# Tuning a minibinder against a Methylobacter DUF4241 protein

The binder covers a patch of strands, loops and a little helix on a DUF4241 domain-containing protein from Methylobacter, where acidic side chains lie among hydrophobic ones. All structures and binding effects here are computed; none are measured.

Target sequence: MLDLFANFKPSIADSVCQTIDIGKLHLPSGRIFCCDPFLSDEVNALDITVAPGRYDVKLCIASLPEWGKRVALAGLIISKHAPMRWQEATYSIDGEQLSGFPVDAGLACFMDQETRQRFIQIFDDFYTANPDGNYYDDVLADEFKLSADPNNPHACGDWTLHYPSKDSPINIAMFASGLGDGFYQAFWGMDFMDRPAMLIIDFGLLEN

Starting binder, 66 residues with two helices: GFTEKELARLNDVFERFVERKFQRYLKFYKKEYGEEGVDEDEVFELMLRDNAEAIERFRESVFRRR

Co-folded model of the target and the binder:
Amino acid sequence: MLDLFANFKPSIADSVCQTIDIGKLHLPSGRIFCCDPFLSDEVNALDITVAPGRYDVKLCIASLPEWGKRVALAGLIISKHAPMRWQEATYSIDGEQLSGFPVDAGLACFMDQETRQRFIQIFDDFYTANPDGNYYDDVLADEFKLSADPNNPHACGDWTLHYPSKDSPINIAMFASGLGDGFYQAFWGMDFMDRPAMLIIDFGLLEN
Amino acid sequence: GFTEKELARLNDVFERFVERKFQRYLKFYKKEYGEEGVDEDEVFELMLRDNAEAIERFRESVFRRR
């Protein structure tokens, strides 16, 4: 069993973090966005591109004394190889290499660049048809509820694999962003041959 | 530390973060009270008060260190 979250944060205790597998993200181009799904215009695709394909997404759910269960880390599994070193996942805007992304909706995501392009159109179409609507409330909330604890009727759920179009297998891995709104960073885990093995978004809840 | 360009970018990101929250508050209060019934300075102060923890977390994550 690959414990990639403990690889990233060695002091993590198994009793603090529960790892869950939320399914496979489709990367038709392999060019990845880490962002708030509604603020993808604040960033660009990450500088490292992976092979097109389908990749497992895992979450570290931390149980915190004051805050309860929260998504502390999100991971996209690129290969079977163990990460040997970690580096910031950067992107570039106008020739400047940058890191990190803002969150205004309390959500972060992994999505492919082609998926982003299609999602922007679907999102715009939604608001054209529903100018007083809300994409989360009207479209996503029921999907998120499916990941909620079935014994807690008030839980909203922490994640969904969102399919913006019924006729396409493209999807977006969306998850709660730790304590909510903020500014967060992602990291590449590089294997023994300096190839990307894993991508992690760190919501800043766990000490090293 | 951050370079001057990195600090400028991070300040711009932070300003957009705050501005987006402010515009949501304005839209809500103008809908509730009409445009002439809304004092924008009071709405800005209310937004800052209501979002103090989110703003602090954003600042800490952005400017903490490199």

Each mutant is made from the incumbent, the best design so far, and compared with it. Mutations always belong to the binder.

## L10M+R20F

Problem: In helix 1, L10 rests on target F183, while R20 touches target L39 and forms salt bridges with E42 and D104. Is L10M+R20F affinity-enhancing, affinity-reducing or affinity-neutral?

Solution: Strongly affinity-reducing, by prediction, with no reliable pose. Phenylalanine cannot pair with acids, a plausible cause, though L10M may contribute.

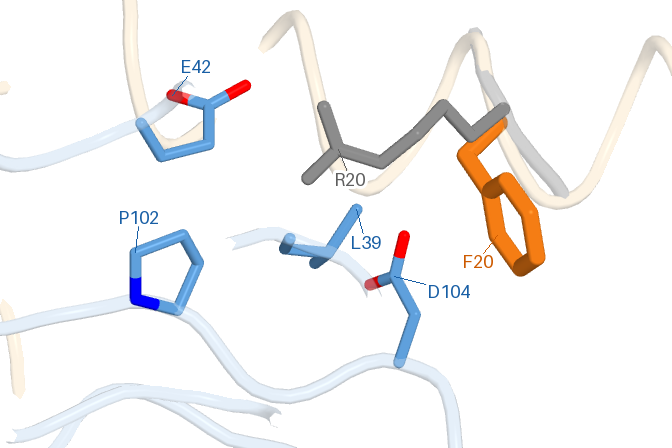
R20F laid onto the earlier pose, old side chain gray and new orange, with target L39, E42, P102 and D104 in blue. Throughout, dashed lines are the polar contacts of just the one model drawn; the description keeps to bonds found in a majority of the models.

## F17L+R57E

Problem: F17 in helix 1 lies against target D104 and D181. R57 in helix 2 touches target L179 and hydrogen-bonds to the D181 backbone. Does F17L+R57E lose affinity?

Solution: Yes, predicted affinity falls steeply, and the placement is uncertain. Leucine offers less surface, and glutamate may be repelled by this acidic patch.

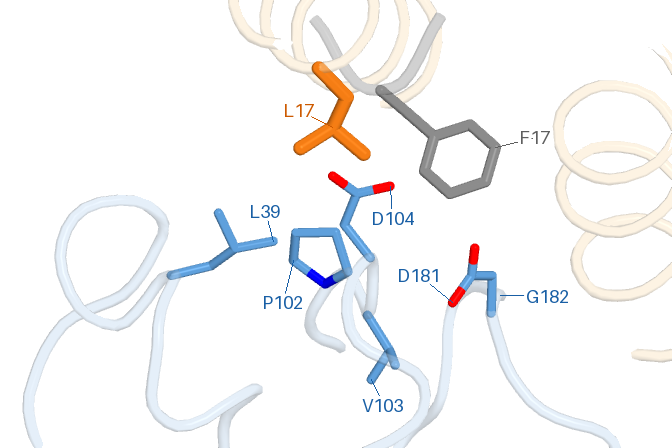
F17L with target P102, D104, D181 and neighbours.

## V13I+S61T

Problem: V13 in helix 1 contacts target P102. S61 in helix 2 touches target F183 and hydrogen-bonds to its backbone. Could V13I+S61T weaken the interaction?

Solution: Unlikely; it is predicted to strengthen it, and becomes the incumbent. These contacts persist, and T61 also reaches target Q185. Each mutation adds a methyl group, perhaps tightening the fit.

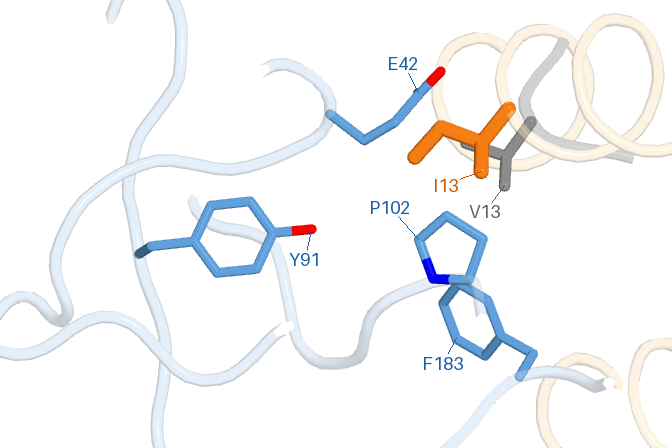
V13I with target E42, Y91, P102 and F183.

## E6D+K21G

Problem: In helix 1, E6 touches target L98, and K21 forms salt bridges with target D104 and D181. Is E6D+K21G a stronger or weaker binder?

Solution: Much weaker in the prediction, without a dependable pose. Glycine removes a positive charge and may loosen the helix; the shorter aspartate's share is unknown.

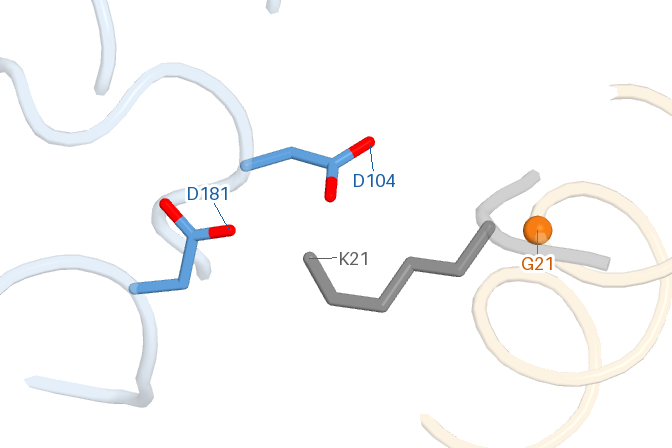
K21G on the earlier pose, with target D104 and D181.

## R20Y+R24Y

Problem: R20 pairs with target E42 and D104, and R24, a turn further along, also pairs with D104. How would you categorise R20Y+R24Y?

Solution: As sharply affinity-reducing in the model. The binder sits differently, with Y20 against target E42 and P102 and Y24 just grazing E42. Neutral rings apparently cannot replace the charge pairing.

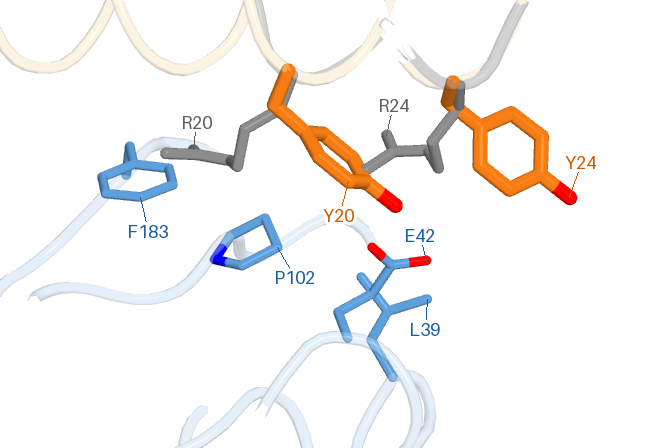
R20Y+R24Y with target L39, E42, P102 and F183, the old binder laid onto the new pose.

## K5A+R57L

Problem: K5, early in helix 1, forms a salt bridge with target E96. R57 meets target L179 and the D181 backbone. If we make K5A+R57L, do we lose affinity?

Solution: Yes, computed affinity drops heavily. A5 touches E96 without pairing, L57 only skims target D181 through Y184, and binder L10 leaves F183. Losing positive charge and reach probably hurts.

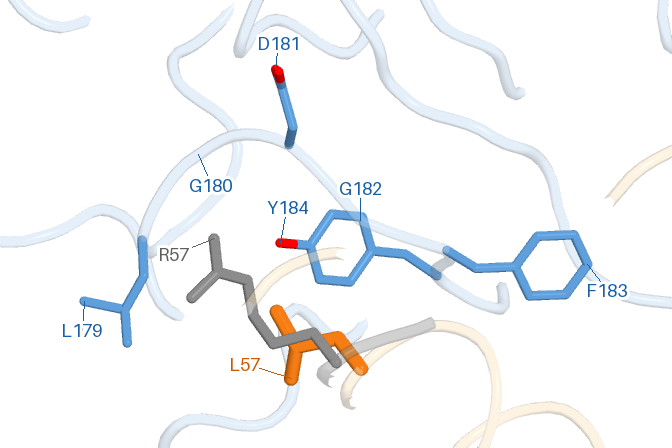
R57L with target L179 through Y184.

## E32R+A54K

Problem: E32 in helix 1 has no lasting target contact, and A54 in helix 2 touches target D181. Could E32R+A54K weaken binding?

Solution: Unlikely; stronger binding is predicted, so both mutations carry forward. R32 makes no lasting contact and K54 merely brushes D181, but the pose shifts. Binder R9 trades target I93 and D94 for hydrogen bonds to Y91 and the S99 backbone, binder K31 pairs with target D132, and binder K5 stops resting on E96. Added positive charge may suit the acidic surface.

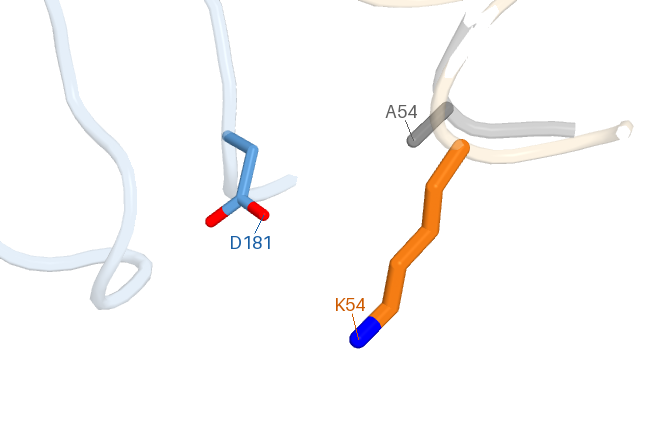
A54K with target D181, the old binder laid onto the new pose.

## K21Q

Problem: K21 now only grazes target D181. Does K21Q bind more strongly or more weakly than the incumbent?

Solution: Far more weakly, by prediction, and no trustworthy pose emerges. This lone mutation removes the charge while still suiting a helix, suggesting that even a light contact can matter electrostatically.

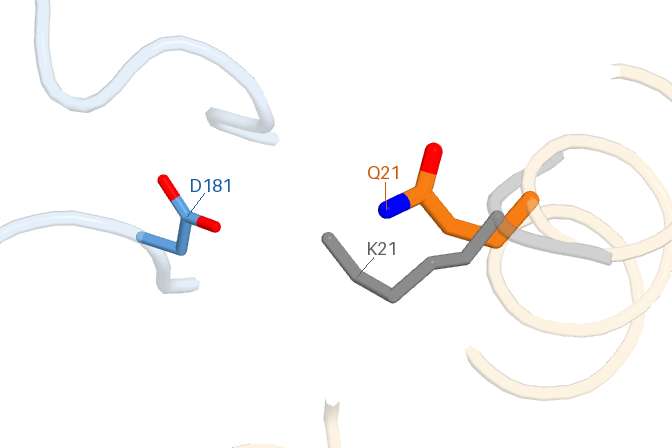
K21Q on the earlier pose, with target D181.

## R20D+K31R

Problem: R20 pairs with target E42 and D104, and K31 in helix 1 with target D132. Which category fits R20D+K31R?

Solution: Severely affinity-reducing, as computed, with the placement unresolved. K31R keeps its charge, so the likelier cause is aspartate facing the target's acids.

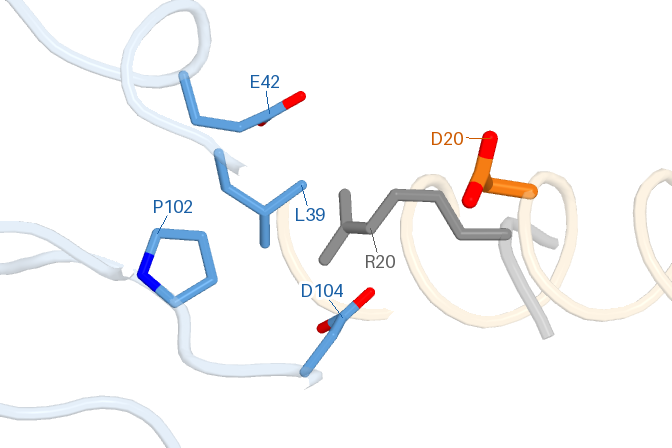
R20D on the earlier pose, with target L39, E42, P102 and D104.

## R57L+R66I

Problem: R57 leans on target L179, while R66, in the terminal loop, brushes target E88 and Q185. Does R57L+R66I cost affinity?

Solution: Yes, predicted affinity falls. L57 holds no stable contact, and I66 only grazes Q185. Arginine's length and charge may matter at 57, though it never changes alone.

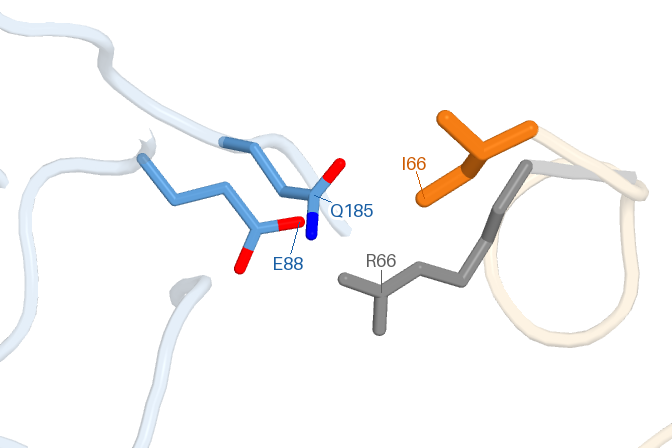
R66I with target E88 and Q185.

## R16K+R20F

Problem: In helix 1, R16 pairs with target E42, and R20 with E42 and D104. Could R16K+R20F weaken the interaction?

Solution: Yes, the model suggests it does. In a different pose, K16 touches target F183, and F20 lies against L39, E42 and P102. The new packing seemingly cannot repay the lost salt bridges.

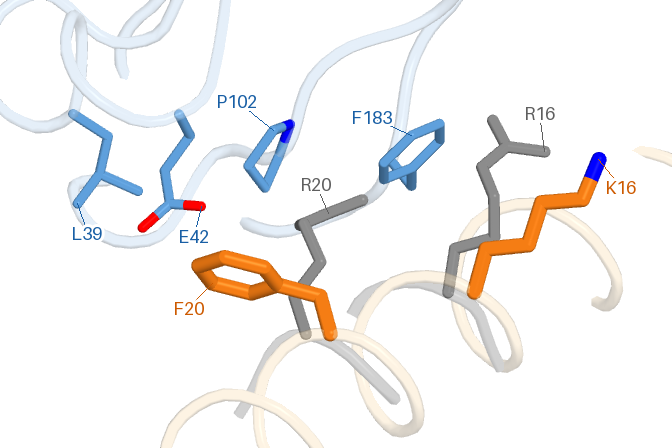
R20F+R16K with target L39, E42, P102 and F183, the old binder laid onto the new pose.

## R9W+F58I

Problem: R9 in helix 1 touches target L98 and hydrogen-bonds to Y91 and the S99 backbone. F58 in helix 2 covers target P102, D181 and G182. Is R9W+F58I stronger or weaker?

Solution: Much weaker, by prediction, with no credible pose. Tryptophan probably cannot reproduce arginine's hydrogen bonds, and isoleucine lacks the broad ring; either could be responsible.

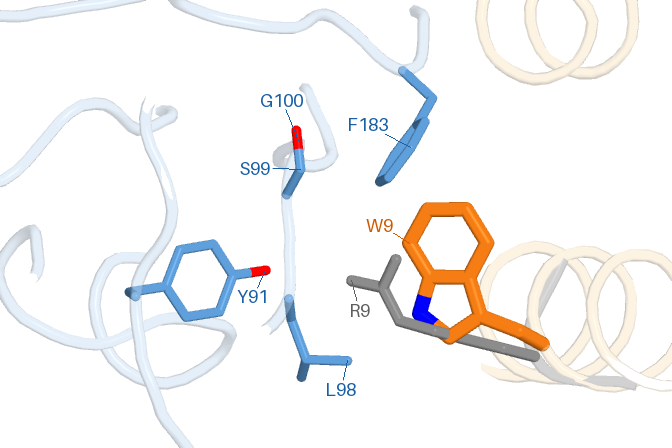
R9W on the earlier pose, with target Y91, L98, S99 and neighbours.

## I13A+R66A

Problem: I13 now rests on target F183, and R66 skims target E88 and Q185. How does I13A+R66A classify?

Solution: As strongly affinity-reducing in the model. A13 still touches F183, but A66 loses contact. Binder R65 pairs with target E88, while binder R9 loses its bond to S99. Alanine may underfill the space at 13.

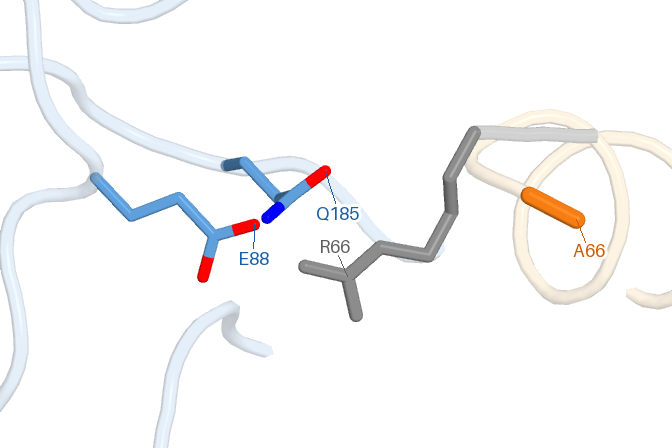
R66A with target E88 and Q185.

## V62L

Problem: V62 in helix 2 sits against target F183. If we make V62L, do we lose affinity?

Solution: No, predicted affinity is about the same, and the incumbent stays. L62 keeps F183, while binder R9, F58 and T61 lose contact with the target's S99 backbone, D181 and G182, respectively. Either aliphatic side chain seems adequate.

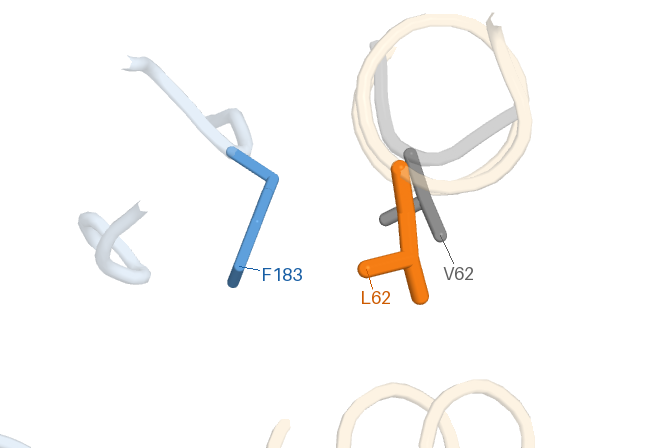
V62L with target F183.

## F17Y

Problem: The F17 ring lies against target D104 and D181. Could F17Y weaken binding?

Solution: Unlikely; it is expected to strengthen it, and becomes the incumbent. Y17 keeps those contacts and hydrogen-bonds to D181. As the only change, the added hydroxyl probably explains the gain.

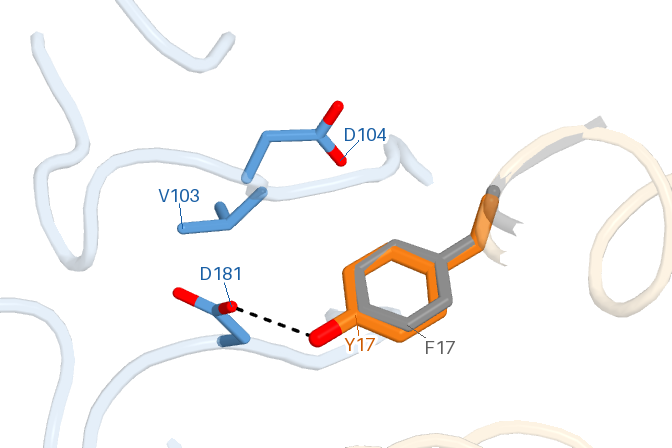
F17Y with target V103, D104 and D181.

## R20N+R64Y

Problem: R20 pairs with target E42 and D104, and R64, in the terminal loop, hydrogen-bonds to the target's G204 backbone. Is R20N+R64Y stronger or weaker than the incumbent?

Solution: Far weaker, as modelled. The pose changes, N20 meets target P102 and F183, and Y64 finds no lasting partner. Polarity without positive charge seems insufficient at 20.

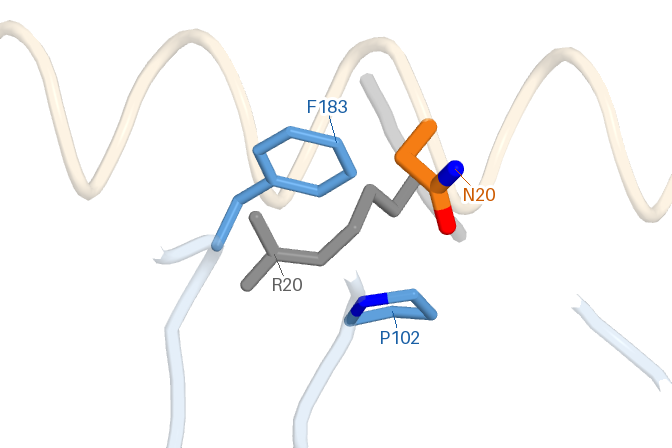
R20N with target P102 and F183, the old binder laid onto the new pose.

## E60R+R65E

Problem: Neither E60 in helix 2 nor R65 in the loop consistently touches the target. Where does E60R+R65E fall among the three categories?

Solution: Roughly affinity-neutral, by prediction, so the incumbent remains. Neither new residue engages the target, and net charge is unchanged, which may explain the tie.

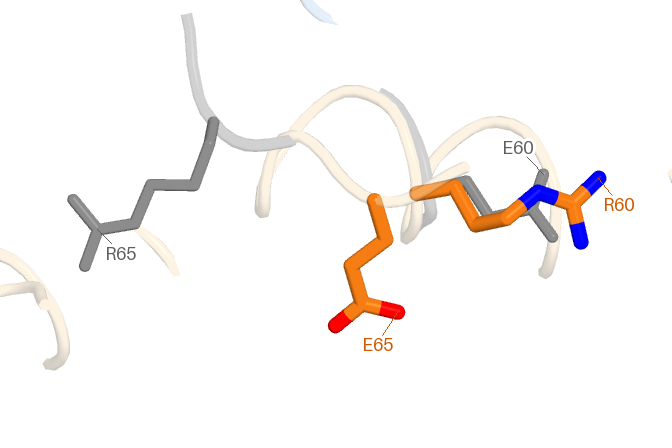
E60R+R65E, with no target residue close enough to draw.

## R9K+R64Y

Problem: R9 touches target L98 and bonds to the S99 backbone, while R64 bonds to the target's G204 backbone. Does R9K+R64Y lose affinity?

Solution: Yes, a large loss is predicted, with no convincing pose. Lysine keeps the charge but may miss arginine's hydrogen-bond geometry. R64Y appears in another weakened mutant, so it could equally be the cause.

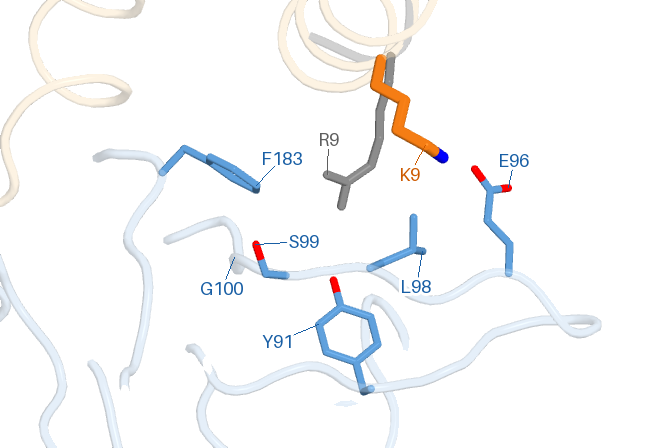
R9K on the earlier pose, with target Y91, L98, S99 and neighbours.

## What the target wants

The overall best design carries V13I+F17Y+E32R+A54K+S61T. It is predicted to bind far better than the start, with a confidently modelled interface.

Final sequence: GFTEKELARLNDIFERYVERKFQRYLKFYKKRYGEEGVDEDEVFELMLRDNAEKIERFRETVFRRR

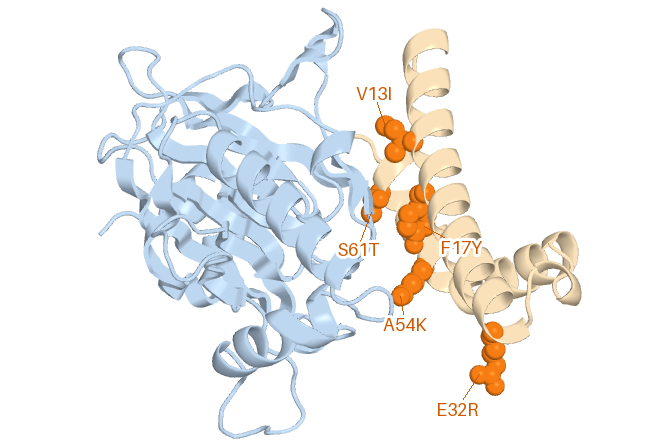
The final complex, target pale blue and binder pale orange, with side chains that differ from the start as orange spheres.

The predictions favor positive side chains facing the target's acids: binder R16 at E42, R20 at E42 and D104, K21 at D181, R24 at D104 and K31 at D132. Binder Y17 adds a ring and a hydroxyl at D181.

They also favor snug packing around target F183, using binder I13, T61 and valine or leucine at 62, with F58 over target P102. Arginines at binder positions 9, 57 and 64 reach the target's S99 backbone, L179 and G204 backbone, though each is tested only alongside other mutations.

The predictions argue against removing the positive charge at binder positions 20, 21 or 57, putting acids there, or shrinking the side chains at 13, 17 and 58. Positions 60 and 65 appear to tolerate a charge swap.